Designing a nanobody against V-type proton ATPase subunit E

The target, V-type proton ATPase subunit E from unclassified Candidatus Arthromitus: MSDFKNLVDKIISDAELKKRDIVDKAKEESEKIVLNKIEEANDYKEKILNRARVEGKELREKMISKCELKIRNNRLDAKRKVLDEIFDKSLSQLLNLDKDEFKSYLVRTLNNLKLNGEYGLLISSDYSDIIPELLVDLNSKVSDDLKILEVKPSDNLKGGFILEKDGVFINYSFEVLVDSIRDEIEFEVSNLLFN

The starting nanobody, numbered sequentially along its chain: QVQLVESGGGLVQAGDSLRLSCAASGLTYSIFAMGWFRQAPGREREFVASINWLTGSTYGTDSVKGRFAISRDNAKNTMYLQMNSLKPEDTAVYYCAAGRLRRGTVINPYWGQGTQVTVSS

All structures and outcomes here are computed predictions, plausible but never measured.

Q: The first trial gives the nanobody F32L, S57A and Y59F. Its F32 rests against the target's V176, S57 hydrogen-bonds to target E184, and Y59 lies against target F187. What happens?

A: The predicted effect is negative, and the variant has no reliable docked position. Losing two hydroxyls and an aromatic ring may weaken its hold on the target's helix. The starting design remains the parent, the best so far, on which each trial builds.

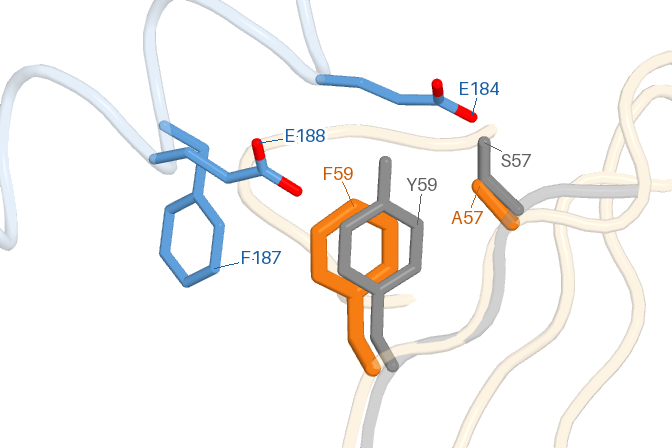
Nanobody Y59F and S57A near target E184 and F187, with old side chains gray, new ones orange and target residues blue. Throughout, dashed lines are the polar contacts of just the one model drawn; the description keeps to bonds found in a majority of the models.

Q: What about Y29M with F32W? In CDR1, Y29 contacts target N156 and I162, and its backbone hydrogen-bonds to target N171. F32 meets target V176.

A: The pair is predicted to boost binding greatly and becomes the parent. M29 keeps the backbone bond and I162, trading N156 for target F169. W32 stays on V176, where its larger ring may bury more nonpolar surface, though either mutation could be responsible.

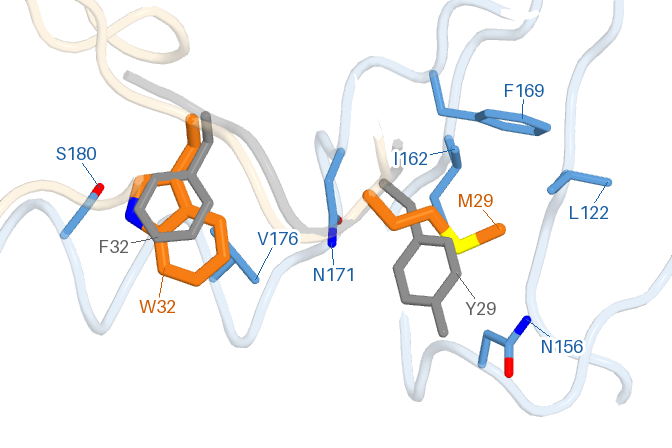
Y29M and F32W beside target I162, F169, N171 and V176.

Q: How do N52Y and T55Q fare in CDR2? N52 hydrogen-bonds to target S180 and E184, while T55 touches target I181 and also bonds to E184.

A: They are predicted to be very damaging. Y52 bonds to target D183 and leans on E184, Q55 bonds to S180 and E184, and W32 reaches target D179. However, L27 loses target V168, M29 loses I162, and R103 loses its backbone bond to D183. The bulkier residues may shift the whole nanobody.

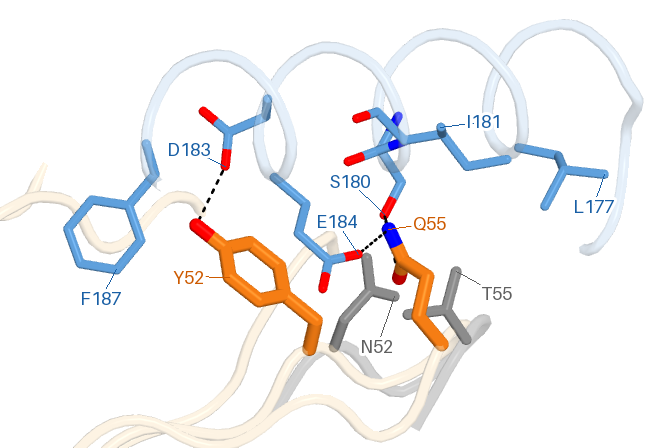
T55Q and N52Y near target S180, D183 and E184.

Q: Next come T55G, Y59L and R103H. T55 engages target I181 and E184. Y59 and CDR3's R103 both contact target F187, and R103's backbone bonds to target D183. What follows?

A: The predicted effect is strongly negative, with no dependable placement. Glycine has no hydroxyl to offer E184, and the shorter replacements may cover F187 poorly.

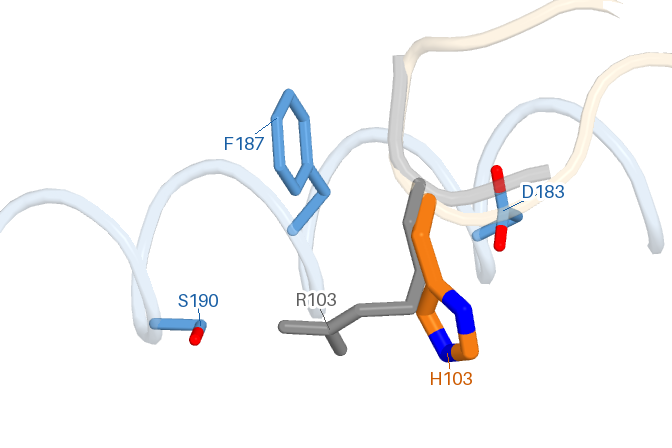
R103H overlaid on the parent's pose, near target D183 and F187.

Q: Suppose CDR3 takes R102P and R103Y, where R102 grazes target D183 and R103 engages both D183 and target F187?

A: Predicted binding diminishes sharply, and the docking is uncertain. Two positive charges disappear beside an acidic helix, and proline may distort the loop.

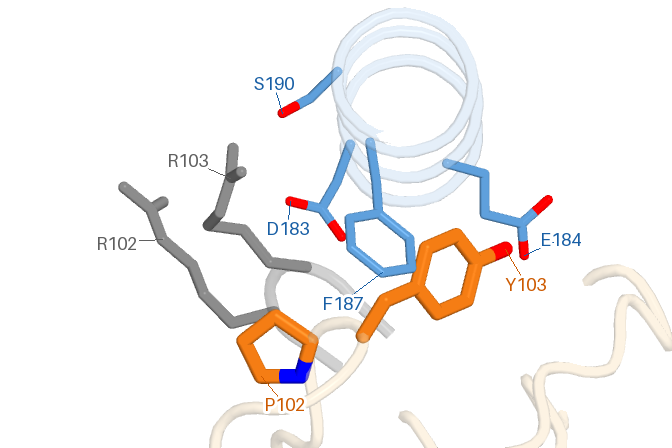
R103Y and R102P overlaid on the parent's pose, near target D183, E184 and F187.

Q: What do S57D and Y59Q do, given S57's hydrogen bond to target E184 and Y59's contact with target F187?

A: They are predicted to do heavy damage, leaving no trustworthy complex. Aspartate probably repels E184, and glutamine lacks a ring to set against F187.

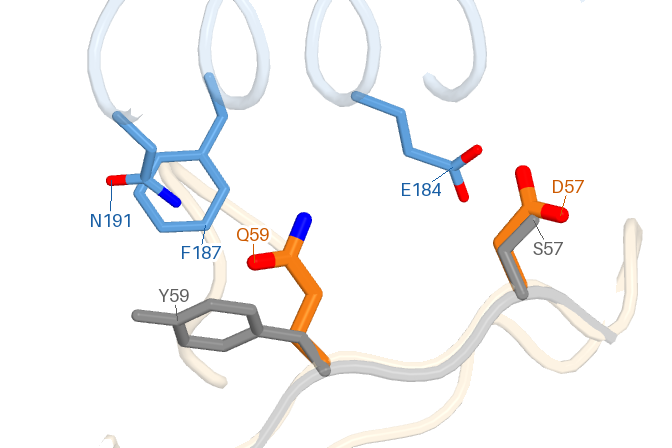
Y59Q and S57D overlaid on the parent's pose, near target E184 and F187.

Q: Consider G26R, S57R and R103T. G26 brushes target G167 and V168, S57 bonds to target E184, and R103 meets target D183 and F187. Which way does this go?

A: The predicted effect is strongly negative. R26 remains peripheral, and R57 swaps the E184 bond for a salt bridge with target E188. T103 keeps the backbone bond but loses F187. The new ion pair apparently cannot repay the losses.

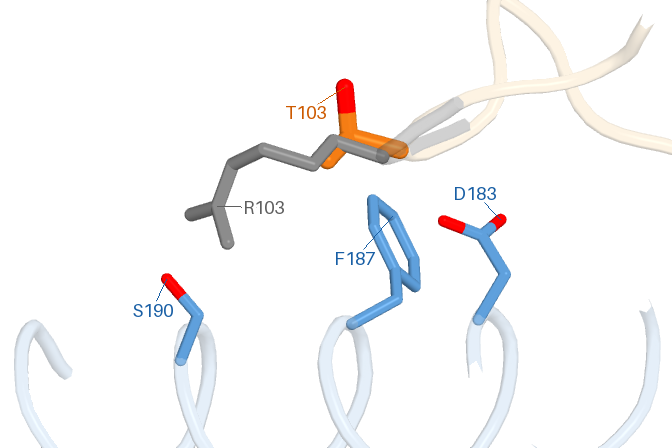
R103T near target D183 and F187.

Q: And L27I, N52Q and R103K? L27 lies against target V168 and pairs backbone to backbone with target F169. N52 bonds to target S180 and E184, and R103 engages target D183 and F187.

A: These are predicted to diminish binding greatly, and no clear arrangement emerges. Each swap preserves chemical character, so shape may matter, such as lysine's lack of arginine's flat tip.

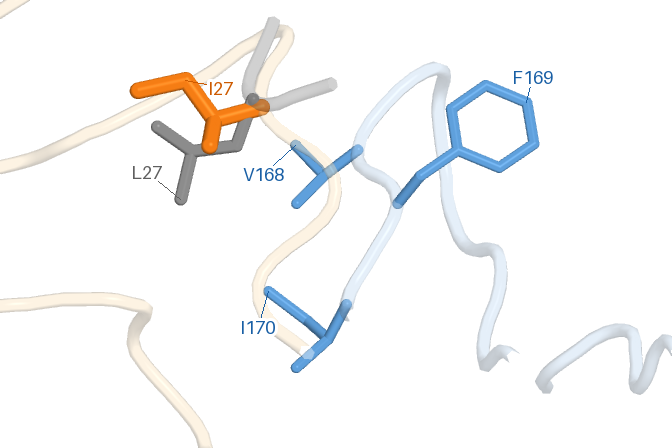
L27I overlaid on the parent's pose, beside target V168 and F169.

Q: How about L27M with Y59F, where L27 sits along target V168 and F169, and Y59 meets target F187?

A: The pair is predicted to be highly damaging, and its placement is unresolved. Flexible methionine may fit less snugly, or the tyrosine hydroxyl may matter, although the contacts show no role for it.

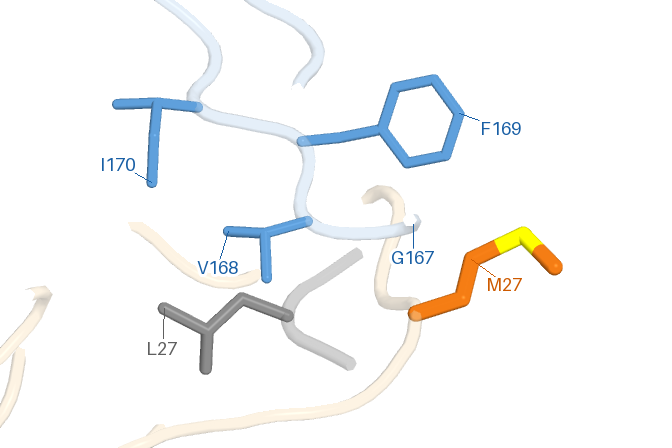
L27M overlaid on the parent's pose, beside target V168, F169 and I170.

Q: What results from M29Y, N52S and L54I? M29 touches target I162 and F169, with a backbone bond to target N171. N52 bonds to target S180 and E184, and L54 nestles among target Y172, V176 and L177.

A: The trio is predicted to be advantageous and becomes the parent. Y29 keeps methionine's contacts, adds target L122 and N156, and hydrogen-bonds to N156. I54 retains leucine's partners, while S52 makes no lasting contact. W53 gains Y172 and T55 gains S180, so a smaller residue at 52 may let CDR2 settle closer. No single mutation can be credited.

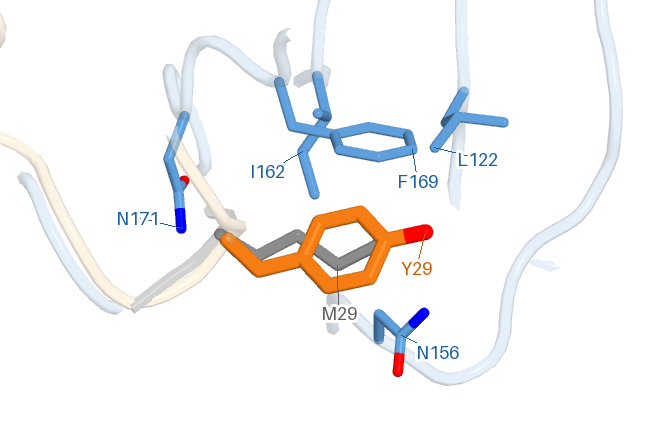
M29Y among target L122, N156, I162, F169 and N171.

Q: Now take Y29F, R102P and G104Y. Y29 occupies the target patch around N156, R102 now forms a salt bridge with target D179, and G104 skims target F187. What is the effect?

A: Binding is predicted to fall steeply, with no convincing docked position. Phenylalanine cannot make the hydroxyl's bond to N156, proline cannot form the salt bridge, and tyrosine may crowd the loop.

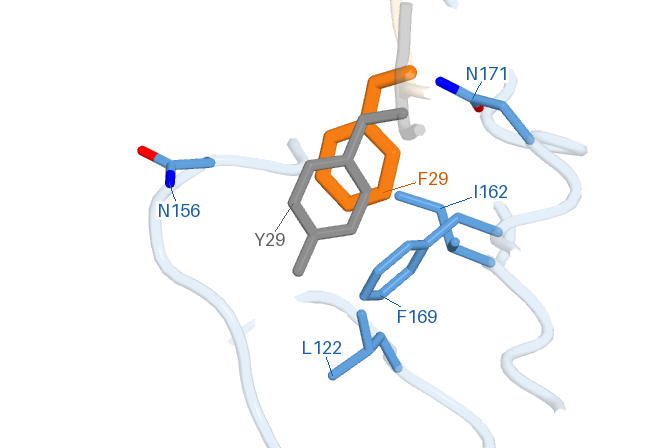
Y29F near target L122, N156, I162 and F169.

Q: What of S57A, Y59A and R103K, when S57 bonds to target E184, Y59 and R103 touch target F187, and R103 also bonds to target D183?

A: The predicted effect is strongly negative, and the complex is poorly defined. The alanines remove a hydroxyl and a ring, probably loosening the grip on this helix.

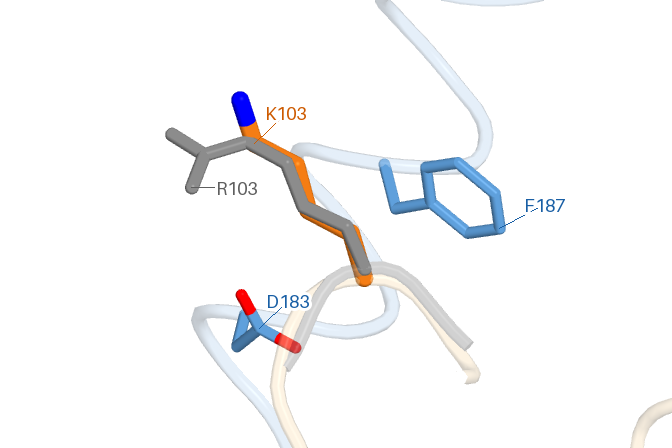
R103K overlaid on the parent's pose, near target D183 and F187.

Q: How do Y29N, I54V and R103K compare? Y29 spans target L122, N156, I162 and F169, I54 meets target Y172, V176 and L177, and R103 engages target D183 and F187.

A: They are predicted to be severely damaging, without a credible placement. Smaller side chains may leave all three nonpolar patches underfilled.

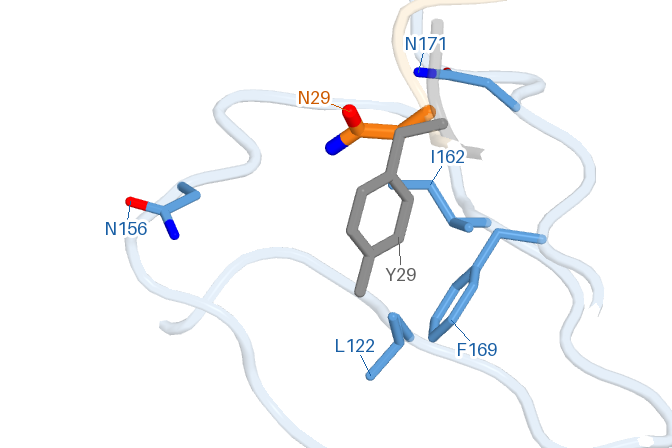
Y29N near target L122, N156, I162 and F169.

Q: What happens with T28V, Y29F and R103N? T28 only brushes target F169, Y29 hydrogen-bonds to target N156, and R103 lies against target F187.

A: Predicted binding diminishes greatly, and the binding geometry is again uncertain. The lost tyrosine hydroxyl and asparagine's short reach are both plausible causes.

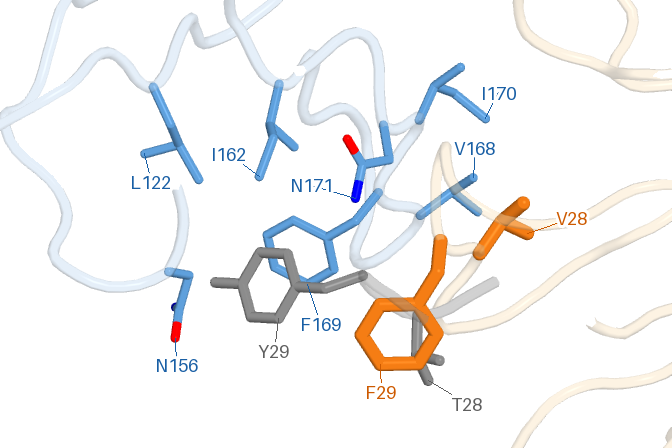
Y29F and T28V overlaid on the parent's pose, near target N156, I162 and F169.

Q: Suppose the mutations are T28D, Y29S and T55S? T28 skims target F169, Y29 covers the target patch around I162, and T55 touches target S180 and bonds to target E184.

A: The predicted effect is strongly negative. D28 still skims F169, but S29 keeps only its backbone bond to target N171. S55 merely grazes E184, and W53 loses target Y172. Serine seems too small to preserve the packing at either site.

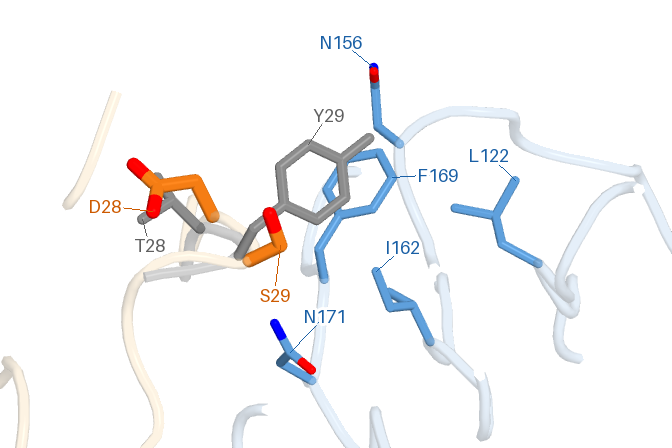
Y29S and T28D near target N156, I162, F169 and N171.

Q: What about T28I and L101F, where T28 lightly touches target F169 and L101 lightly touches target D183 and E184?

A: The pair is predicted to be very damaging, and no reliable complex forms in the prediction. Such faint contacts do not explain the result.

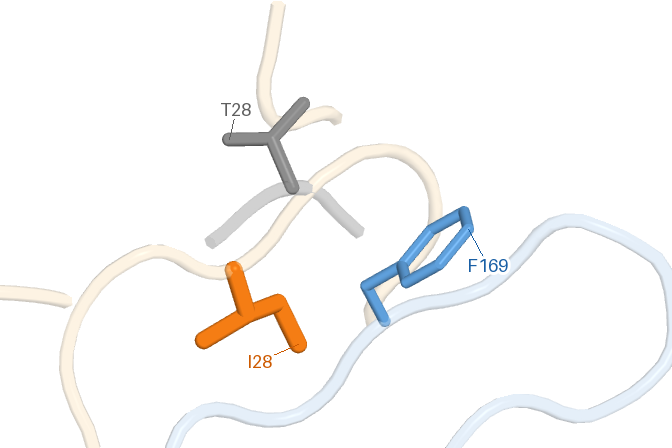
T28I beside target F169.

The best design is therefore the tenth trial's, carrying F32W, N52S and L54I, with tyrosine restored at 29. It is predicted to bind far better than the start, through a confidently modelled interface.

Its sequence: QVQLVESGGGLVQAGDSLRLSCAASGLTYSIWAMGWFRQAPGREREFVASISWITGSTYGTDSVKGRFAISRDNAKNTMYLQMNSLKPEDTAVYYCAAGRLRRGTVINPYWGQGTQVTVSS

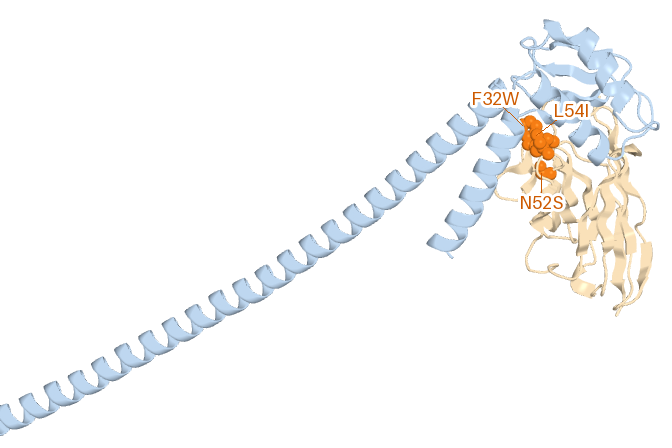
The final complex, with the target pale blue, the nanobody pale orange and side chains that differ from the start as orange spheres.

The predictions favor a binder that grips both the target's strands and its adjacent helix, though mutations made in groups leave individual preferences tentative. Along the strands, they favor leucine at nanobody position 27, beside target V168 and backbone-paired with F169. Position 29 suits a large residue, with tyrosine reaching target L122, I162, F169 and N156, and methionine also workable. Tryptophans at 32 and 53 and isoleucine at 54 cover the target's nonpolar I170, Y172, V176 and L177, while framework N74 bonds to the backbone of target L113.

On the acidic helix, the predictions favor a small residue at 52, hydroxyls from T55 and S57 for target E184, R102 for target D179, and Y59 and R103 against target F187. They disfavor bulk at 52, an acid at 57, proline at 102, small residues at 29, and replacing L27, Y59 or R103, even with close chemical relatives.